Antibody design against a bacterial thiamine-binding protein domain

The target, a bacterial thiamine-binding protein domain-containing protein, has the sequence: MSAVLDFSIFPLDKGVSLSAYVARAIRIVKESGLPYVFSPMSTSVEGEWDEVLALVTRCKDELAKDCDRIHVAIRVDWRDGPGGRLSAKVKSVEEKL

The starting binder is an antibody Fv: VH: QVQLVQSGAEVKKPGSSVKVSCKASGGRSFSPNISWVRQAPGQGLEWMGWINLIVGKPNYAQKFQGRVIITADESSNTAYMELNSLKSEDTAVYYCAKRRVDDDDDDYVVGFVGGLIWGQGTMVTVSS VL: DIVLTQTPLSLPVSLGDQASISCRSSQSHLDEFGELSLHWYLQKPGQSPKLLIYKVSDRDSGVPDRFSGSGSGTDFTLKISRVEAEDLGVYFCSQYVDRYRLTFGAGTKLELK

Structure prediction before any mutation:
Amino acid sequence: MSAVLDFSIFPLDKGVSLSAYVARAIRIVKESGLPYVFSPMSTSVEGEWDEVLALVTRCKDELAKDCDRIHVAIRVDWRDGPGGRLSAKVKSVEEKL
Amino acid sequence: QVQLVQSGAEVKKPGSSVKVSCKASGGRSFSPNISWVRQAPGQGLEWMGWINLIVGKPNYAQKFQGRVIITADESSNTAYMELNSLKSEDTAVYYCAKRRVDDDDDDYVVGFVGGLIWGQGTMVTVSS
Amino acid sequence: DIVLTQTPLSLPVSLGDQASISCRSSQSHLDEFGELSLHWYLQKPGQSPKLLIYKVSDRDSGVPDRFSGSGSGTDFTLKISRVEAEDLGVYFCSQYVDRYRLTFGAGTKLELK
Repeated sequence: MSAVLDFSIFPLDKGVSLSAYVARAIRIVKESGLPYVFSPMSTSVEGEWDEVLALVTRCKDELAKDCDRIHVAIRVDWRDGPGGRLSAKVKSVEEKL
Repeated sequence: QVQLVQSGAEVKKPGSSVKVSCKASGGRSFSPNISWVRQAPGQGLEWMGWINLIVGKPNYAQKFQGRVIITADESSNTAYMELNSLKSEDTAVYYCAKRRVDDDDDDYVVGFVGGLIWGQGTMVTVSS
Repeated sequence: DIVLTQTPLSLPVSLGDQASISCRSSQSHLDEFGELSLHWYLQKPGQSPKLLIYKVSDRDSGVPDRFSGSGSGTDFTLKISRVEAEDLGVYFCSQYVDRYRLTFGAGTKLELK
């Protein structure tokens, strides 16, 4: 019942300045209301399987408005059971520091 | 700052339906997380349902299952709640509410979700 | 599911009094963000609820520091150190059951003696 999806997304047709495009995608993640962590190399999100995949699709569709070629890398960890795994993982590490 | 503006008060007959609108403005993008809550006169707050537009899927409180339809129009940033088969007990103020999401671009922490931002409410009176 | 019990239901005060409102949850619950999602709202007559305190103890922007929240597990408290006229109204505690379902306490009416 809990999927943790990690992804990166960026256009391939826009040269070296990608932060504005990545920001458009991250805003969609932020507005989704799903738990997330934004990192330098990727963004993690937690939800039901269909929700996390649909979120990546929305990010791609947003960039497709003005980008001709888009790279997306996706990794998903699904587990039957309760959510809260993103925050629990971060909290567990912080407690051991 | 996001604002939620609802449609005006309505007077309905028993057995009819009402559809209340809730327009979100002032945010950076349409948020899929609109909840509906009602308050009968002199009573507490009662959650009715929620919509998540990521998959276009509403979720309803069991009490309202089969009578409530929650939808949204992303192009107009407007959510709708329709309540069917109205009874006098459905006389209440109906609120839309949005889960607070930080509009600041530098919020990278897991689990930052505040409470709710509320619409102004829509009085629905059911009388014969 | 989760039931929130507020006490008292009516709290008569004089301006300048200290006020204390209790909210008890039927079970301890962390939301999908790993947070205690116990929030406090004030509803003035004819108005929608306004957020005061989120995540047990965090004041919303613009809320005076005379408001404080505390608690853990199943027992939560809202305190007002010095009641002012604009503080009168009905206070609700609220908790997420999960990321979309909400439950509310019955409310506590803070009113002048």

The site spans helical residues including R27, K30, E31, E51 and R58, the strand from Y36 to F38, and the loop from G33 to P35. Numbering runs sequentially along each chain. Binder residues are marked VH or VL, and unmarked residues are the target's. Nothing here was measured: structures and binding effects are all computational predictions. Each variant is built on and compared with the parent, the best design up to that point.

Suppose VH Y108T + VH V110G is introduced into CDR-H3. What happens to binding? It is predicted to increase. VH Y108 only grazed V37 and F38, whereas the threonine packs against F38 and pairs with it backbone to backbone. The glycine gives up the valine's packing on S87 but pairs with the backbone of Y36, and VH F112 does likewise with G33. Smaller side chains may let the loop lie along the target strand. Both mutations enter the parent.

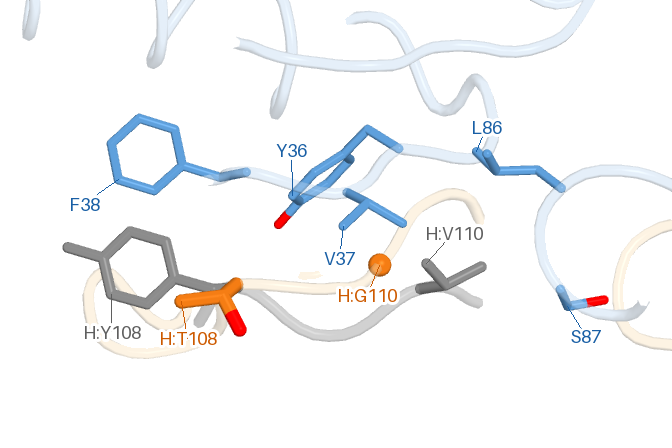
VH Y108T + VH V110G beside Y36, V37, F38 and S87, with old side chains gray, new ones orange and target residues blue. In every panel, a dashed line is a polar contact in that particular model; only those that persist from model to model count as bonds in the text.

Where does VH G56R + VH D102S stand relative to the parent? Ahead, in the prediction. In CDR-H2, the glycine had no steady contact, and the arginine sits near the like-charged R58. In CDR-H3, the serine loses the aspartate's faint contact with K30 and Y36. Neither change explains the gain, though VH F30 now packs on E31. Both mutations are kept.

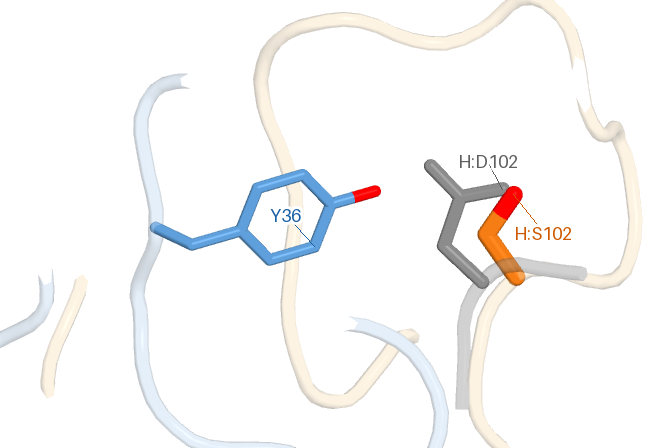
VH D102S with target Y36.

Is VH V109W + VH F112N a stronger binder than the parent? No, it is predicted to be weaker. The tryptophan keeps the valine's packing on V37 and also reaches S87, but the asparagine loses the phenylalanine's packing and backbone hydrogen bond with G33. VH T108 also stops packing on F38, so the pair may unsettle CDR-H3 along the strand.

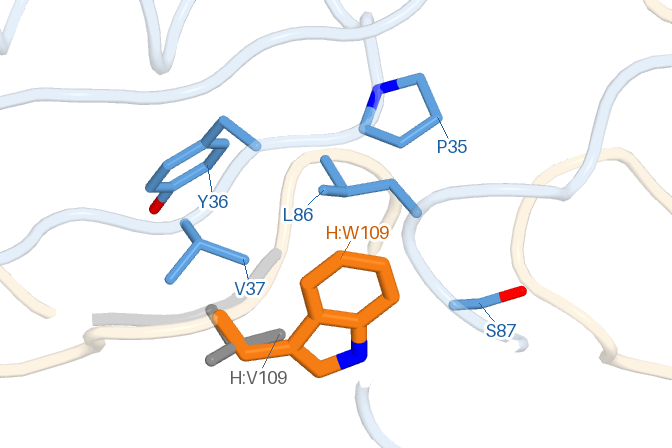
VH V109W with P35, Y36, V37, L86 and S87.

Is VL E32Y favourable or unfavourable? Neither; its computed effect looks neutral. This CDR-L1 glutamate packed on P35, while the tyrosine only brushes G47 and G84. VL R99 gains a salt bridge with E48, which may offset the loss. The parent is unchanged.

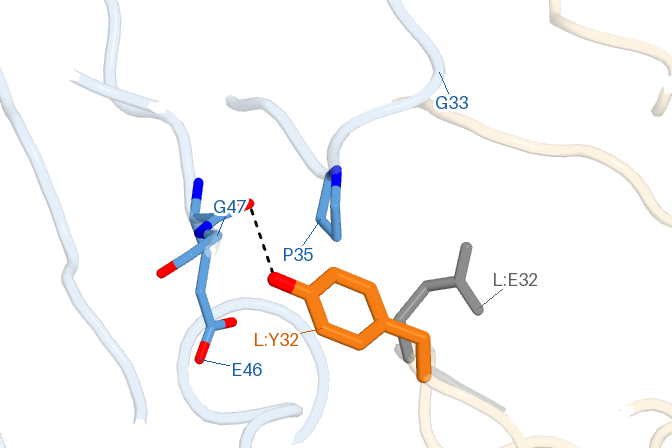
VL E32Y with G33, P35, E46 and G47.

What happens to binding with VH V55I + VH D107N? It is expected to decrease. In CDR-H2, isoleucine packs on D50 and E51 just as valine did. In CDR-H3, the aspartate's backbone hydrogen bond with K30 gives way to glancing contacts. A negative charge may suit the surroundings of this lysine, but either mutation could be responsible.

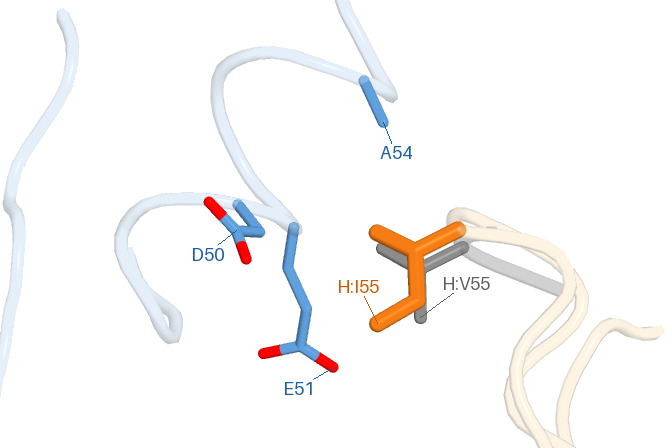
VH V55I with D50, E51 and A54.

How does VH F30Y + VH D106N compare with the parent? The two are predicted to be about level, so the parent stays. The CDR-H1 phenylalanine packed on E31, S32 and R58, and the tyrosine retains only E31, at little apparent cost. VH position 106 hardly reaches K30, whether charged or neutral.

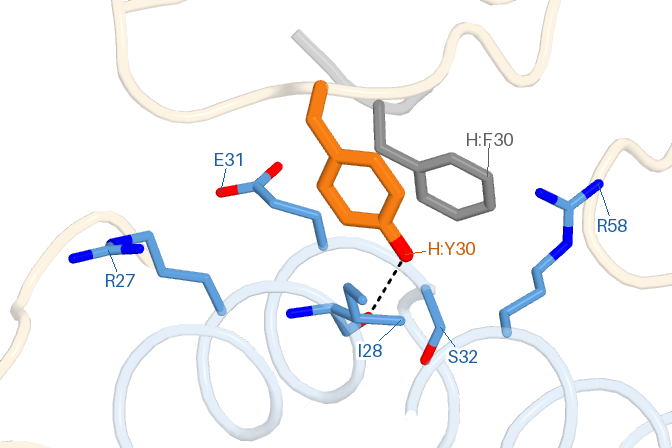
VH F30Y with R27, I28, E31, S32 and R58.

Does VH F30W + VH I54N bind more strongly than the parent? No, it is modelled as far weaker. The tryptophan still packs on E31 and R58, losing S32. In CDR-H2, VH I54 nestled among S32, L34, E51, A54 and L55, while the asparagine packs only on R58. A polar amide probably suits this largely hydrophobic patch poorly, though the tryptophan may contribute.

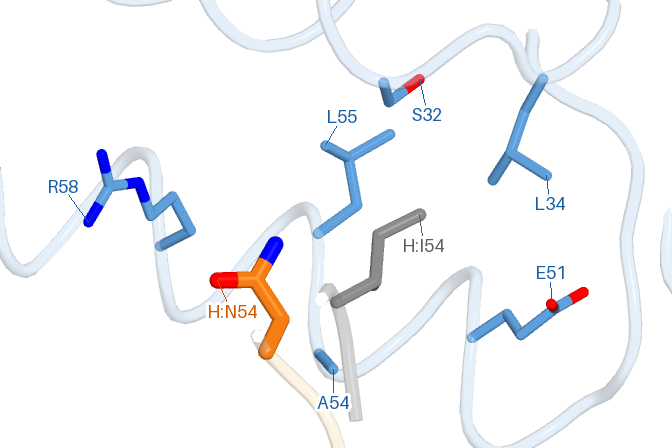
VH I54N with S32, L34, E51, A54, L55 and R58.

Does VH F30L + VH R56Q help or hurt? Neither, by prediction, and it is not kept. The leucine has no steady contact where the ring had been packing, and the glutamine barely meets R58. Removing a like charge may balance the lost packing, or neither position may matter much in this parent.

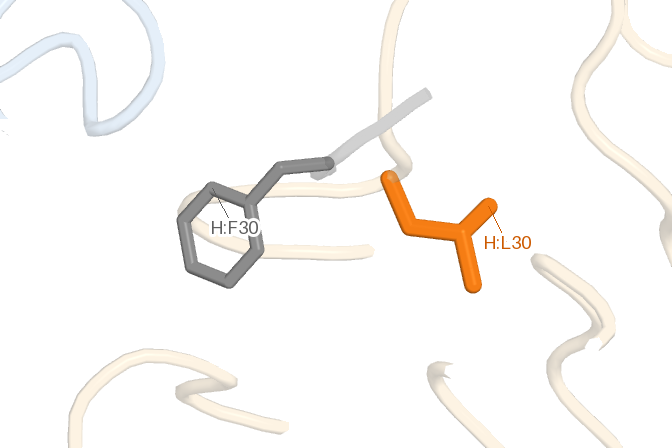
VH F30L, with the old binder laid onto the new pose and no target residue near enough to draw.

Suppose CDR-H1 receives VH S29Y. What happens to binding? The prediction is an increase. The serine scarcely reached E31. The tyrosine packs against R27, I28, E31 and E62, makes a backbone hydrogen bond with E31 and hydrogen-bonds to E62. A large ring with a polar tip seems well suited to a surface that mixes nonpolar and charged groups. VH F30 also gains packing on I28 and L55, and VH D105 forms a salt bridge with R27. This variant becomes the parent.

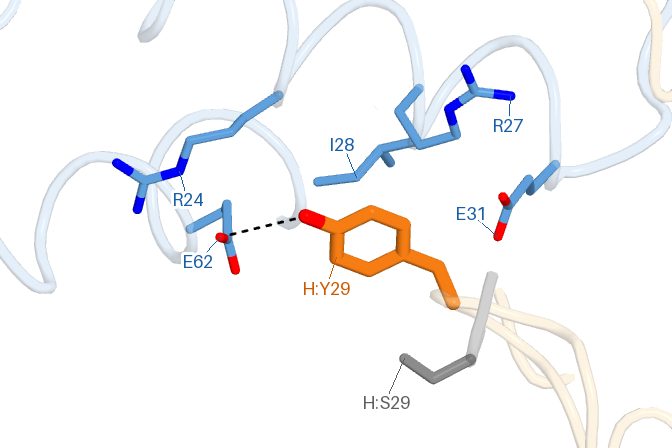
VH S29Y with R24, R27, I28, E31 and E62.

Where does VH R28P stand against this parent? It is predicted to fall behind. Despite their like charges, the CDR-H1 arginine packed on R27, and it made a backbone hydrogen bond with E31. Proline holds neither contact, and neighbouring VH Y29 loses its hold on I28 and E31. Proline restricts the backbone and lacks an amide hydrogen, so it may distort the loop that presents the tyrosine.

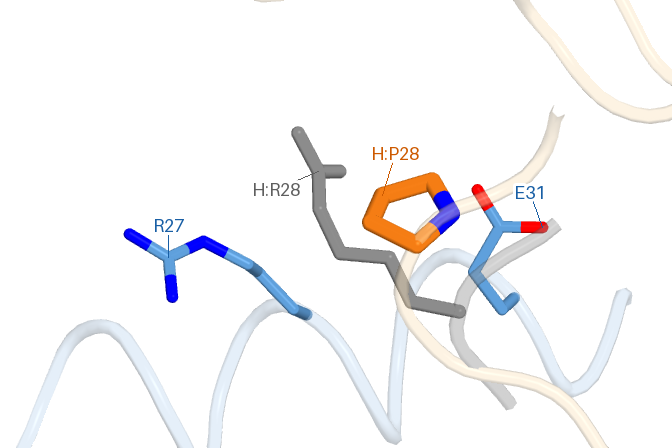
VH R28P with R27 and E31.

Is VH L53S + VH V109R stronger than the parent? No, its predicted binding is much weaker. In CDR-H2, serine preserves the leucine's backbone hydrogen bond with R58, although VH F30 loses L55. VH V109 packed on both V37 and V90, and the arginine keeps only V37. A charge is plausibly a poor match for two valines, but the mutations are not separated here.

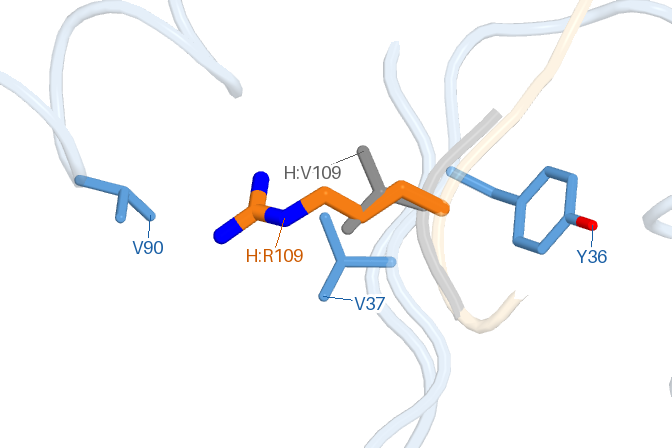
VH V109R with Y36, V37 and V90.

Is VH V55I + VH V109R favourable or unfavourable? Strongly unfavourable, as computed. The isoleucine keeps the packing on D50 and E51, while the arginine again misses V90. Further away, VH Y29 loses its hydrogen bond to E62 and VH F30 leaves L55, suggesting that the disturbance spreads across the interface.

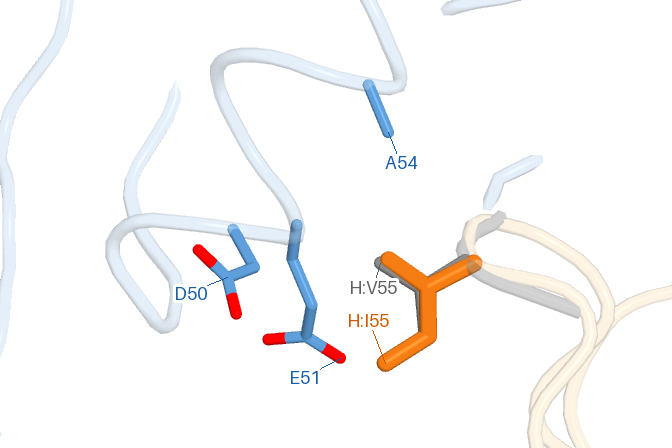
VH V55I with D50, E51 and A54.

What happens with VH V55I alone? Predicted binding decreases. The residue still packs on D50 and E51, but VH R28 loses its hydrogen bond with E31, and VH Y29 comes away from R27 and I28. The extra methylene may nudge the binder out of position. The drop is smaller than in the previous variant, implying that VH V109R carries a cost of its own.

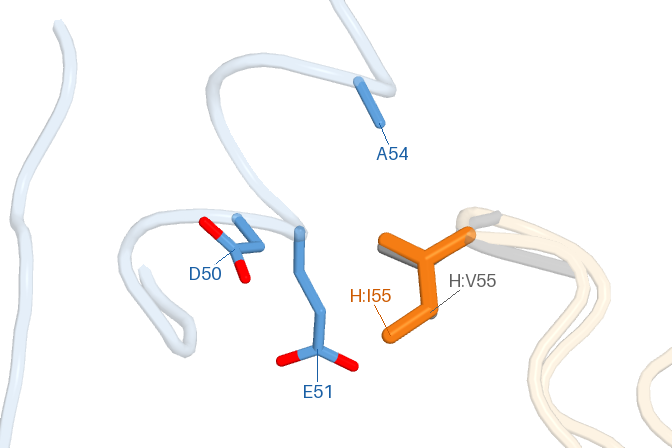
VH V55I beside target D50, E51 and A54.

Where does VH Y29F + VH I54Q stand relative to the parent? Far behind, according to the prediction. Phenylalanine lacks the hydroxyl that could bond to E62, and it keeps none of the tyrosine's steady contacts. Glutamine only skims the patch where the isoleucine packed. Either loss could matter, and both variants with an amide at VH position 54 fare very poorly.

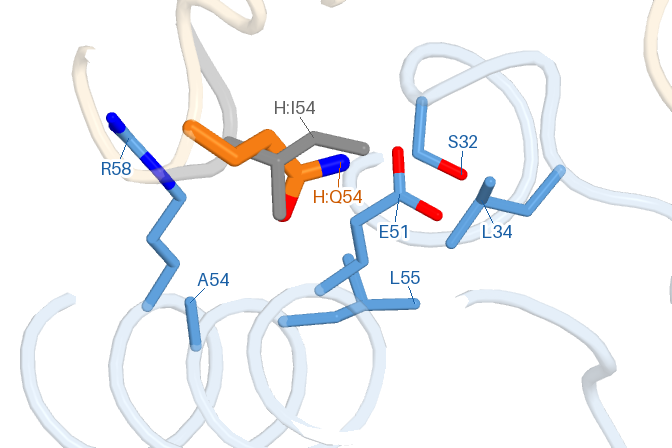
VH I54Q with S32, L34, E51, A54, L55 and R58.

Is VH R28P + VL E32A a stronger binder than the parent? No, it is expected to be far weaker. The proline packs on E31 but loses the arginine's other contacts, and VH Y29 is again loosened. The alanine packs on P35 as the glutamate did. The drop exceeds that of VH R28P alone, for reasons the contacts leave unclear.

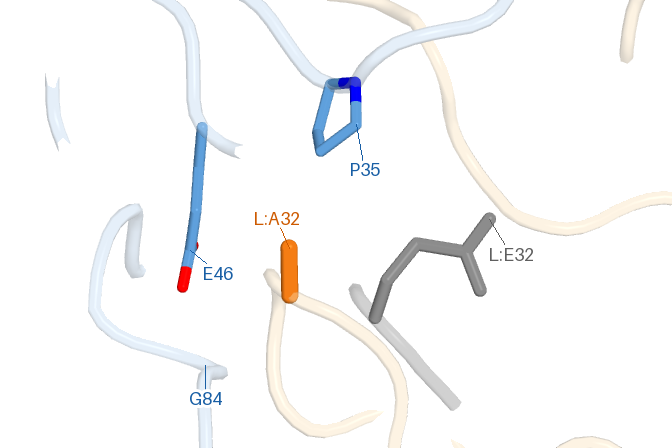
VL E32A with P35, E46 and G84.

Is VH L53S + VH V55I favourable or unfavourable? It is predicted to be very unfavourable. Both positions keep their contacts, with R58 and with D50 and E51 respectively, yet the bonds from VH R28 to E31, VH Y29 to E62 and VH D105 to R27 disappear. Since VH V55I alone costs less, the leucine may help support the surrounding loops.

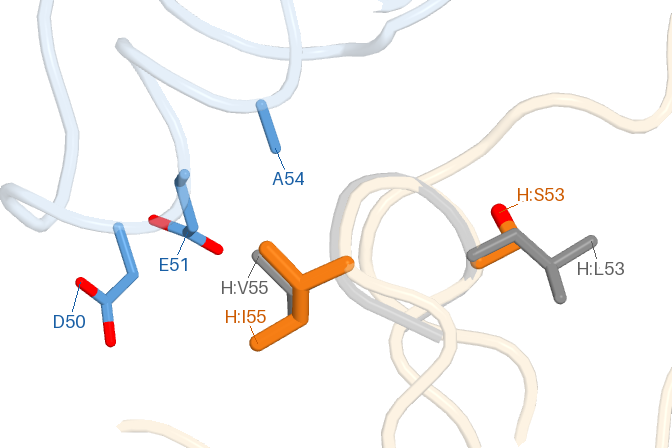
VH L53S + VH V55I with D50, E51 and A54.

The best design carries VH S29Y + VH G56R + VH D102S + VH Y108T + VH V110G. It is predicted to bind far better than the start, with moderate confidence in the modelled interface.

Its sequence is: VH: QVQLVQSGAEVKKPGSSVKVSCKASGGRYFSPNISWVRQAPGQGLEWMGWINLIVRKPNYAQKFQGRVIITADESSNTAYMELNSLKSEDTAVYYCAKRRVSDDDDDTVGGFVGGLIWGQGTMVTVSS VL: DIVLTQTPLSLPVSLGDQASISCRSSQSHLDEFGELSLHWYLQKPGQSPKLLIYKVSDRDSGVPDRFSGSGSGTDFTLKISRVEAEDLGVYFCSQYVDRYRLTFGAGTKLELK

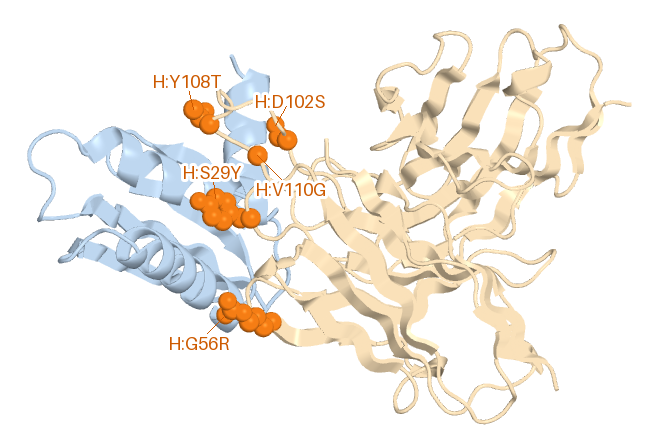
The whole final complex, with the target pale blue, the binder pale orange and side chains that differ from the start as orange spheres.

The predictions favour a binder that grips the target's helices while running CDR-H3 along its strand. On the helices, they favour tyrosine at VH 29 to span R27, I28, E31 and E62, hydrophobic isoleucine at VH 54 against L34 and L55, leucine at VH 53 and compact valine at VH 55. Along the strand, they favour threonine at VH 108 and glycine at VH 110 as a pair, allowing backbone bonds to F38 and Y36, with valine at VH 109 against V37 and V90 and phenylalanine at VH 112 on G33. Aspartates at VH 105 and VH 107 lie by R27 and K30.

The predictions disfavour proline at VH 28, isoleucine at VH 55, arginine at VH 109 and serine at VH 53. Amides at VH 54 also look costly, though they appear only alongside other mutations.